Mutating an antibody Fv against a Salmonella Sel1 repeat protein

The target was a Sel1 repeat-containing family protein from Salmonella enterica I.

Target sequence: MNHSITSHPCDNVSLAQLTELAQSGNSEAQYILGRLYNDERIDGSEEDKLSFYWLQQAAEQGHCEAQYWLGLRYKDTPTGHER

Starting heavy (HC) and light (LC) chains, each numbered sequentially: VH: EVQLQESGPSLVKPSQTLSLTCSVTGDSISRYKWSWIRKFPGNKLEYMGYIKSRERIYYHPSLKSRISITRDTSKNQYYLQLNSVTTEDTATYYCARGYGAYWGQGTSVTVSS VL: DIVLTQSPATLSVTPGDSVSLSCRASQSVDHSLHWYQQKSHESPRLLIKYALVYESGIPSRFSGSGSGTDFTLSINSVETEDFGMYFCQQVFDNGYTFGGGTKLEIK

A model of the two together, with the target as the first chain:
Amino acid sequence: MNHSITSHPCDNVSLAQLTELAQSGNSEAQYILGRLYNDERIDGSEEDKLSFYWLQQAAEQGHCEAQYWLGLRYKDTPTGHER
Amino acid sequence: EVQLQESGPSLVKPSQTLSLTCSVTGDSISRYKWSWIRKFPGNKLEYMGYIKSRERIYYHPSLKSRISITRDTSKNQYYLQLNSVTTEDTATYYCARGYGAYWGQGTSVTVSS
Amino acid sequence: DIVLTQSPATLSVTPGDSVSLSCRASQSVDHSLHWYQQKSHESPRLLIKYALVYESGIPSRFSGSGSGTDFTLSINSVETEDFGMYFCQQVFDNGYTFGGGTKLEIK
């Protein structure tokens, strides 16, 4: 369950593989997946909710970049997500 | 399938305003952020800015005083206006979804007397 | 401002060669680095997101690696359709800055 997203630096991952790593608790994968969902959708979408969820999972594990991006999300989102 | 198409003049005189339109099909423009990106002669890309909503607009700091990005959701179009152009604004202009997930075909704009 | 430096500026290779393209950031961008291909007379095409997440439909000979400041796009066994420009882009901040590009050309 402790797969590192960088354990194979020449290997790429698909979105499906990234999602599996995130579901297994890999905080870096959770952060990247949260960023991926944020980049393309507007506030209030299903993808926006998934972005918030995965960033929060990473942040709760102490992921510093995820904590930073969650802060930006609250500042940038008109409707916001209650914590 | 998302498709983007740029339209507008291919030649603009210095000091005039460059106005371009991006027409989007296959997605509602209201559901994503939409960008303008340009490629200069010599193959340098510059991210110009995006529009996410009426109140959520980003402009590259070097362009902030002369750029405007707007949209019309009823036409599923968004627009670039670049004021006070110089020959240094000669480039191929692209519309794109987000940071660059999908790109239009690009439109070549020459700024010349 | 985040500056991305791509090297080399030009790579001249024979089809079948394997190559690596470098992108270096002036400050850490964690994994927030994308790779694009632009062939002659075409629009840029997204290849790799977040240093290592590949887009659907991208040939398996393309791969990305790196984090922080040093990133690599690798092409295993270059094919004739691979020649063109390659750009990196940071999405760490809202600047979405591109690197200067690497031209991959036939020797």
């Amino acid at each position: 369950m402790n797969h590192s997203i960088t354990s194979h630096p020449c290997d790429n991952v698909s979105l499906a593989q990234l999602t599996e790593l995130a579901q297994s608790g890999n905080s870096e994968a959770q952060y990247i997946l949260g960023r991926l969902y944020n980049d393309e959708r507007i506030d209030g979408s299903e993808e926006d909710k998934l972005s918030f969820y995965w960033l929060q999972q990473a942040a709760e594990q102490g992921h510093c970049e995820a904590q930073y991006w969650l802060g930006l999300r609250y500042k940038d989102t008109p409707t916001g997500h209650e914590r | 399938e998302v498709q983007l198409q740029e339209s507008g003049p291919s030649l603009v005189k210095p000091s005039q305003t460059l106005s371009l339109t991006c027409s989007v099909t296959g997605d509602s423009i209201s559901r994503y952020k939409w960008s303008w990106i340009r490629k200069f002669p010599g193959n340098k890309l510059e991210y110009m800015g995006y529009i996410k909503s009426r109140e959520r607009i980003y402009y590259h700091p070097s362009l902030k005083s002369r750029i405007s990005i707007t949209r019309d959701t009823s036409k599923n179009q968004y627009y670039l206006q670049l004021n006070s152009v110089t020959t240094e604004d000669t480039a191929t202009y692209y519309c794109a979804r987000g940071y660059g997930a999908y790109w239009g075909q690009g439109t070549s704009v020459t700024v010349s007397s | 401002d985040i500056v991305l430096t791509q090297s080399p500026a030009t790579l001249s290779v024979t089809p079948g060669d394997s190559v690596s393209l470098s992108c270096r950031a002036s400050q850490s961008v964690d994994h927030s680095l994308h790779w694009y291909q632009q062939k002659s007379h075409e629009s840029p095409r997204l290849l790799i997101k977040y240093a290592l997440v590949y887009e659907s439909g991208i040939p398996s000979r393309f791969s990305g690696s790196g984090s922080g400041t040093d990133f690599t796009l690798s092409i295993n066994s270059v094919e004739t359709e691979d020649f063109g420009m390659y750009f990196c882009q940071q999405v760490f901040d809202n600047g979405y800055t591109f690197g200067g590009g690497t031209k991959l050309e036939i020797k």

All structures and effects on affinity were computed predictions, and nothing was measured in the lab.

The first variant, HC Arg31 to Val with LC Val91 to Tyr, was expected to reduce affinity. HC position 31 only grazed the target either way. LC Tyr91 packed on the target's Asp39 but lost the backbone hydrogen bond Val91 had made to the target's Arg35, possibly a poor trade.

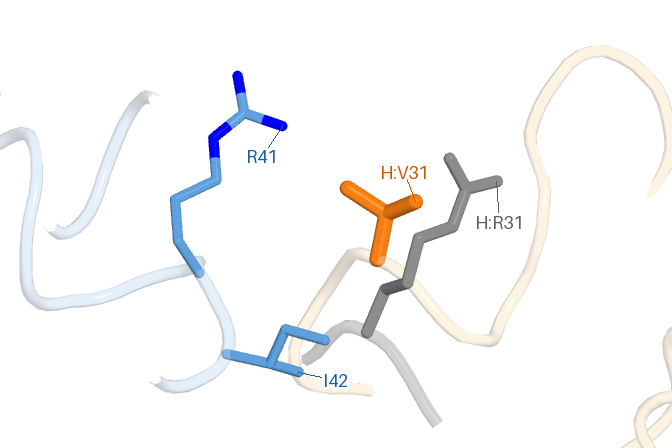
HC Arg31 to Val near target Arg41 and Ile42, with the old side chain gray, the new one orange and target residues blue. The close-ups each come from a single predicted structure, whose polar contacts are dashed; only those that persist from model to model count as bonds in the text.

HC Ser30 to Thr with HC Gly98 to Tyr was predicted to enhance affinity, and both were kept. Thr30 made no steady contact. Gly98 had made none either, but the tyrosine packed on target Asp39 and hydrogen-bonded to its backbone, making this extra reach from CDR-H3 the likelier source of the gain.

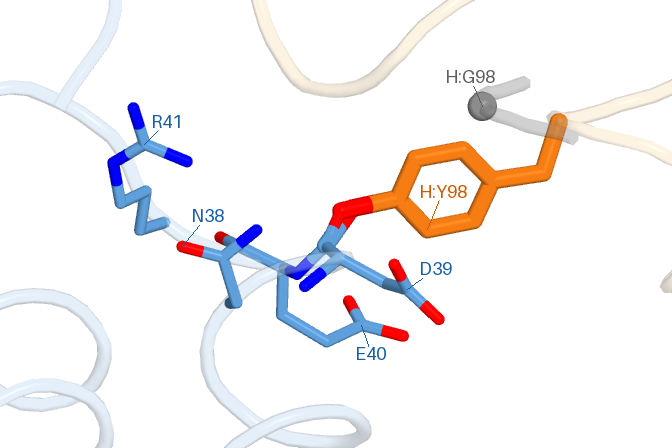
HC Gly98 to Tyr beside target Asn38, Asp39, Glu40 and Arg41.

Lower affinity than the best design so far was expected from LC Asp30 to Ser with LC Asn94 to Leu. The serine hydrogen-bonded to target Glu28 instead of Tyr31, and the leucine found new packing on target Trp69. Further away, LC Tyr54 lost its backbone hydrogen bond with target Val13, which may have outweighed that packing.

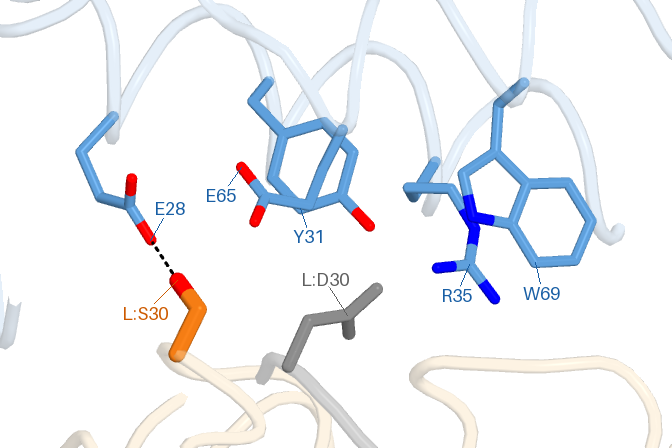
LC Asp30 to Ser near target Glu28, Tyr31 and Glu65.

Combining HC Tyr98 to Asp, LC Ser32 to Lys and LC Tyr50 to Lys was expected to reduce affinity sharply. No reliable pose emerged. Both tyrosines had hydrogen-bonded to target Asp39, and Ser32 to target Arg35, so the mutations risked placing like charges together. They also removed the Tyr50 ring from target Ile32, Arg35 and Leu36.

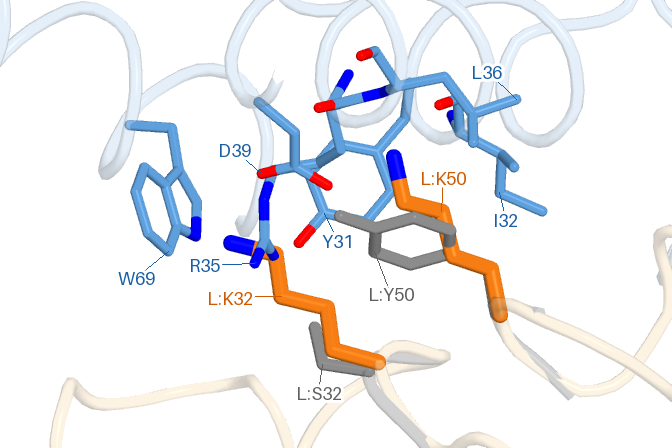
LC Tyr50 to Lys and LC Ser32 to Lys, laid onto the earlier pose, near target Ile32, Arg35, Leu36 and Asp39.

HC Arg31 to Phe, LC Tyr50 to Gly and LC Val91 to Ile together brought a large predicted drop in affinity. The complex could not be placed confidently. Glycine offers nothing to replace the tyrosine's broad contact with the target helix, a plausible cause, though the other mutations may have contributed.

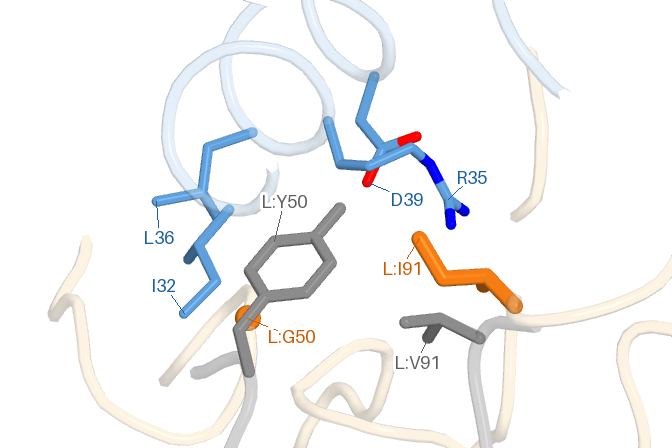
LC Tyr50 to Gly and LC Val91 to Ile near target Ile32, Arg35, Leu36 and Asp39.

With HC Tyr50 to Asp, LC Tyr54 to Ser and LC Val91 to Phe, affinity was expected to fall steeply. Again the pose was uncertain. HC Tyr50 had hardly touched the target, whereas LC Tyr54 had packed on target Asn12 and Val13, and Val91 had bonded to target Arg35. Serine could preserve backbone bonding but hardly the ring's packing.

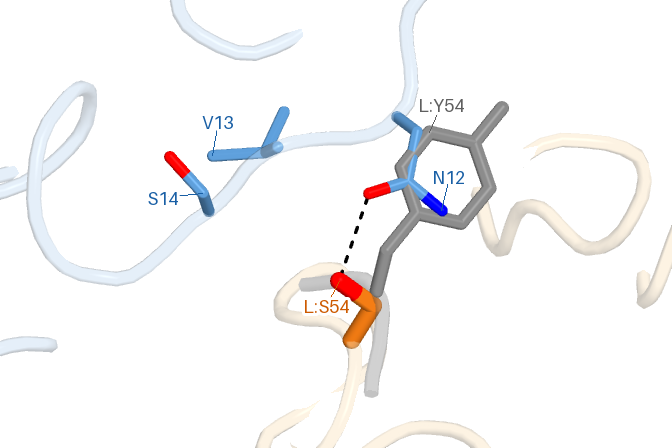
LC Tyr54 to Ser beside target Asn12, Val13 and Ser14.

Pairing LC Asp30 to Ser with LC Asp93 to Asn was expected to reduce affinity. Ser30 again exchanged target Tyr31 for Glu28, while Asn93 only brushed target Trp69. The pose shifted, giving HC Arg56 backbone bonds to target Lys75 and Asp76 but breaking the one between LC Tyr54 and target Val13, as in the earlier Ser30 variant.

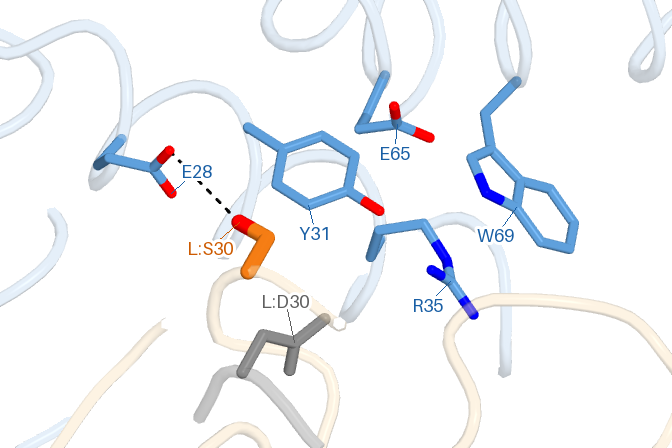
LC Asp30 to Ser near target Glu28, Tyr31 and Arg35.

HC Lys33 to Asn with LC Asn94 to Leu lowered the predicted affinity. The lysine had been marginal to the interface, and Leu94 once more packed on target Trp69. However, LC Ser32 lost its hydrogen bond to target Arg35, and the new hydrophobic contact apparently did not compensate.

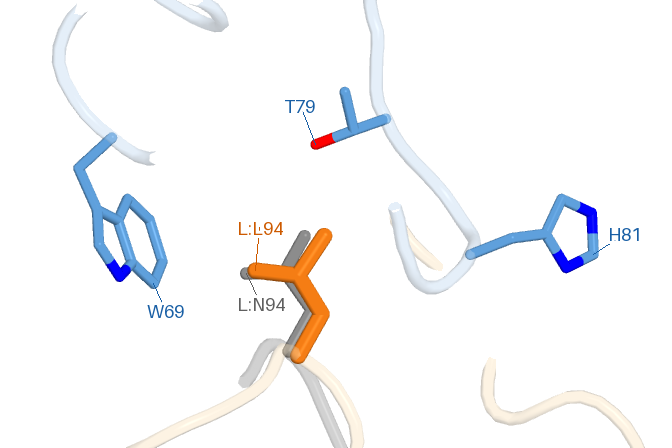
LC Asn94 to Leu near target Trp69, Thr79 and His81, with the old binder laid onto the new pose.

LC Tyr54 to Trp with LC Phe92 to Asn was expected to enhance affinity, and this became the best design so far. Trp54 retained the packing on target Asn12 and Val13 and the backbone bond to Val13, while LC Leu52 gained a backbone bond to Asn12. Position 92 stayed peripheral, so the larger ring may have seated CDR-L2 better against this loop.

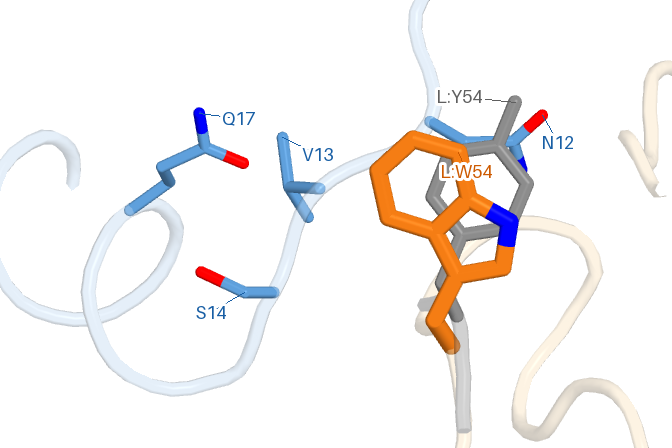
LC Tyr54 to Trp beside target Asn12, Val13, Ser14 and Gln17.

A much lower affinity was predicted for HC Arg31 to His with LC Tyr50 to Asp. His31 packed on target Ile42 as the arginine had. Asp50, however, barely reached target Ile32 and Leu36 and lost Arg35 and Asp39, and LC Val91 also let go of Arg35. A short acid seemed ill suited to a hydrophobic patch bordered by another acid.

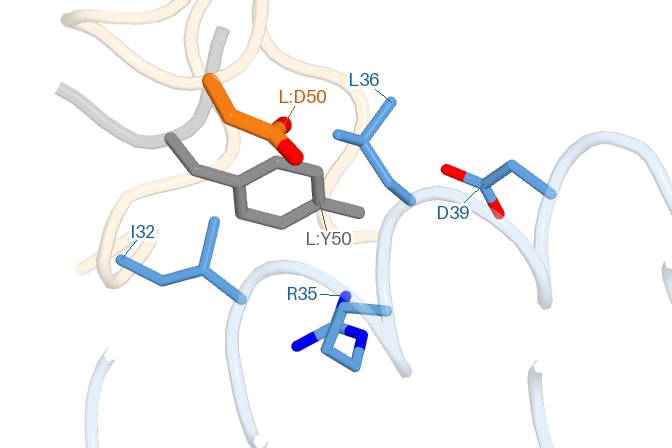
LC Tyr50 to Asp facing target Ile32, Arg35, Leu36 and Asp39.

HC Arg97 to Thr with LC Asp30 to Asn was expected to reduce affinity. Asn30 still packed on target Glu65 and removed the like-charge pairing with Glu28 and Glu65. But Thr97 replaced a salt bridge to target Glu40 with a neutral hydrogen bond and packing, perhaps costing more than that relief was worth.

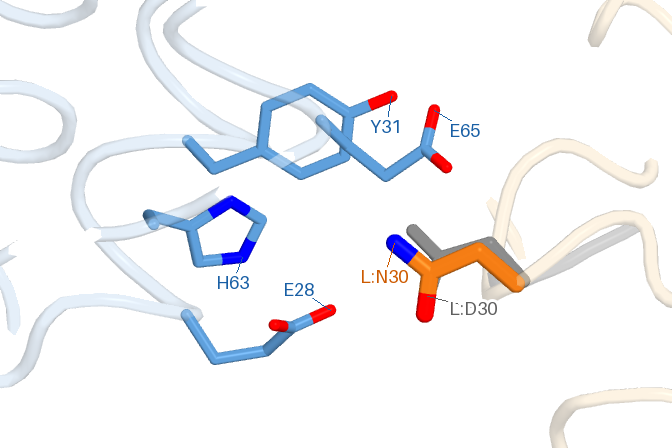
LC Asp30 to Asn near target Glu28, Tyr31 and Glu65.

Affinity was also expected to decline with HC Tyr98 to Leu and LC Ser32 to Asn. Asn32 kept the hydrogen bond to target Arg35 and added one to Tyr31. Leu98 still packed on target Asp39 but had no hydroxyl to bond with it, suggesting that bulk alone was insufficient there.

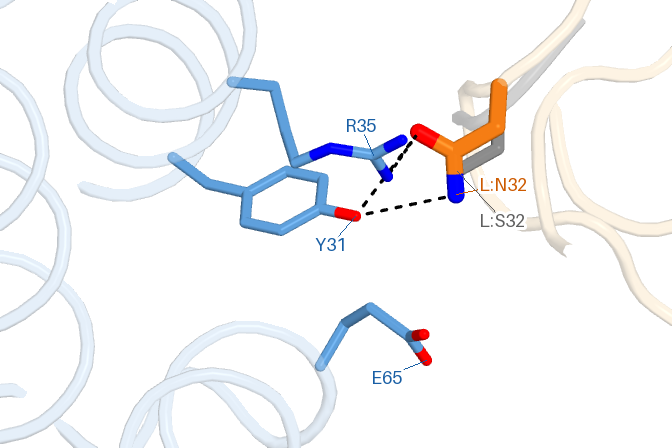
LC Ser32 to Asn near target Tyr31, Arg35 and Glu65.

HC Arg56 to Met, LC Asp30 to Gly and LC Ser32 to Thr were together expected to reduce affinity greatly. Met56 merely packed on target Asp76 where arginine had formed a salt bridge, and Gly30 made no steady contact. Thr32 rested on target Tyr31 instead of bonding to Arg35. These losses could not be weighed separately.

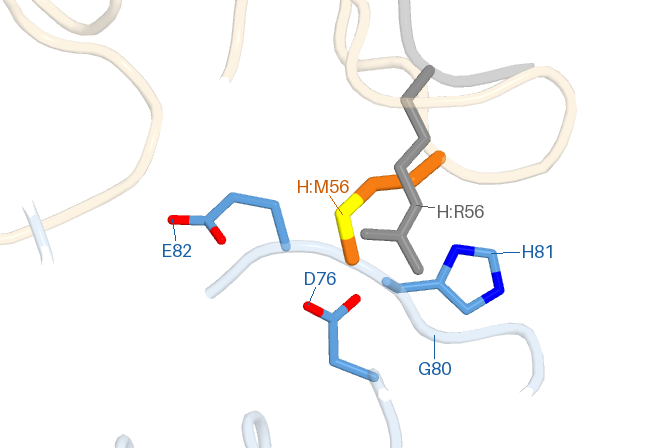
HC Arg56 to Met beside target Asp76, His81 and Glu82.

For HC Tyr32 to Asp, HC Arg56 to Lys and LC Val53 to Thr, predicted affinity fell heavily. There was no dependable pose. Tyr32 had packed on target Glu40 and Ile42, where an acid might be repelled. Lys56 kept the charge suited to target Asp76, while Thr53 made the contact site for target Leu36 more polar.

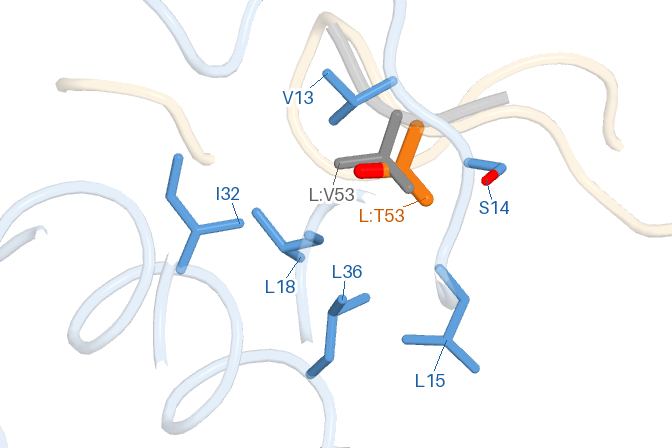
LC Val53 to Thr near target Leu15, Leu18, Ile32 and Leu36.

HC Arg31 to Asn, LC His31 to Ser and LC Leu52 to Ile were expected to enhance affinity, and all were carried forward. Asn31 still packed on target Ile42. Ser31 kept the hydrogen bond to target Glu28 without packing on it, and both Ser31 and Ile52 touched target Ile32. Ile52 also retained the backbone bonds to target Asn12 and Val13. Such similar contacts did not explain the gain.

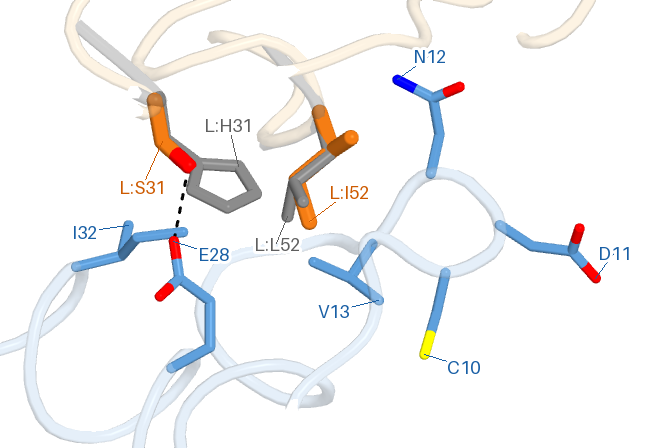
LC Leu52 to Ile and LC His31 to Ser near target Asn12, Val13, Glu28 and Ile32.

Against that design, HC Lys33 to Arg with LC Val91 to Tyr was expected to reduce affinity. Neither residue at position 33 made steady contact. Tyr91 hydrogen-bonded to target Asp39, but both it and LC Ser32 lacked the former bonds to target Arg35, and LC Val53 left target Leu36. The ring may have been too bulky here.

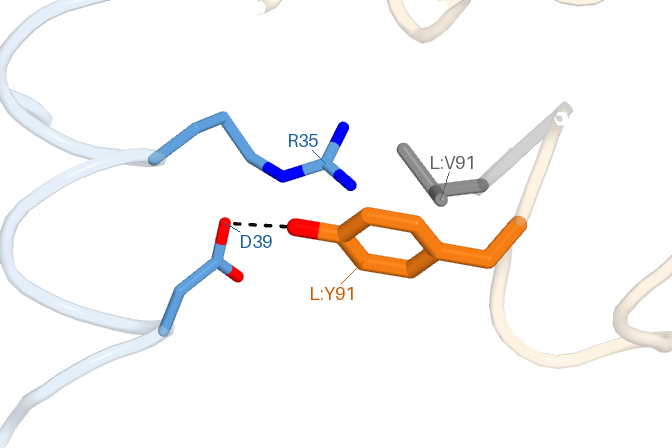
LC Val91 to Tyr beside target Arg35 and Asp39.

HC Tyr99 to Ser with LC Asp93 to Asn was expected to leave affinity about unchanged and was not kept. Ser99 traded packing on target Asp39 for a hydrogen bond to Glu40, and Asn93 stayed peripheral. Gains, including a salt bridge from HC Lys52 to target Asp43, seemed to balance lost packing on target Ile42 and Leu36.

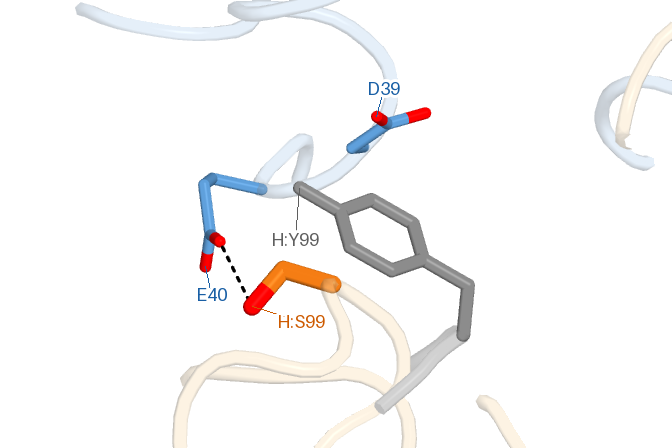
HC Tyr99 to Ser beside target Asp39 and Glu40, with the old binder laid onto the new pose.

The best design overall carried HC Thr30, Asn31 and Tyr98 with LC Ser31, Ile52, Trp54 and Asn92. Its interface was confidently modelled, and its predicted affinity was far above the start's.

Final sequences: VH: EVQLQESGPSLVKPSQTLSLTCSVTGDSITNYKWSWIRKFPGNKLEYMGYIKSRERIYYHPSLKSRISITRDTSKNQYYLQLNSVTTEDTATYYCARYYGAYWGQGTSVTVSS VL: DIVLTQSPATLSVTPGDSVSLSCRASQSVDSSLHWYQQKSHESPRLLIKYAIVWESGIPSRFSGSGSGTDFTLSINSVETEDFGMYFCQQVNDNGYTFGGGTKLEIK

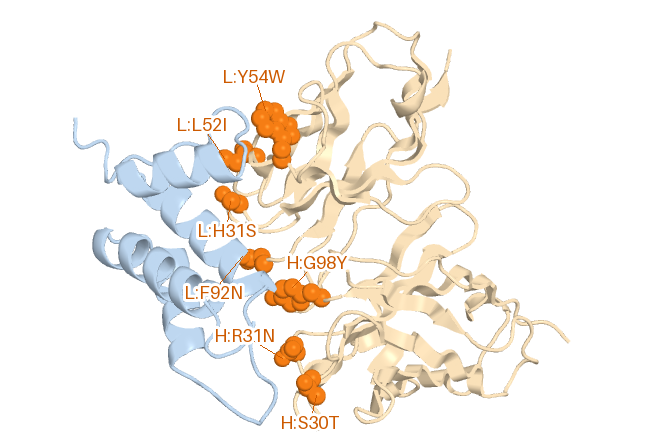
The final complex, with the target pale blue, the binder pale orange and side chains differing from the start as orange spheres.

On the target helix bearing Ile32, Arg35, Leu36 and Asp39, the predictions favored tyrosine at LC 50 and HC 98, combining packing with hydrogen bonding. They favored small LC Ser32 and Val91 at target Arg35, and hydrophobic LC Val53 at Leu36. The target's Asn12 and Val13 loop suited backbone pairing with LC Ile52 and a large aromatic at LC 54. Target Glu40 and Asp76 suited arginines at HC 97 and 56, with HC Tyr32 covering Glu40 and Ile42.

The predictions disfavored replacing LC Tyr50, enlarging LC 32 or 91, and putting acids near target Asp39 or Glu40. Every variant replacing LC Asp30 also fared worse, despite its acidic neighbors on the target, and reaching for target Trp69 brought no net benefit. Because mutations always came in groups, each of these preferences remained an inference.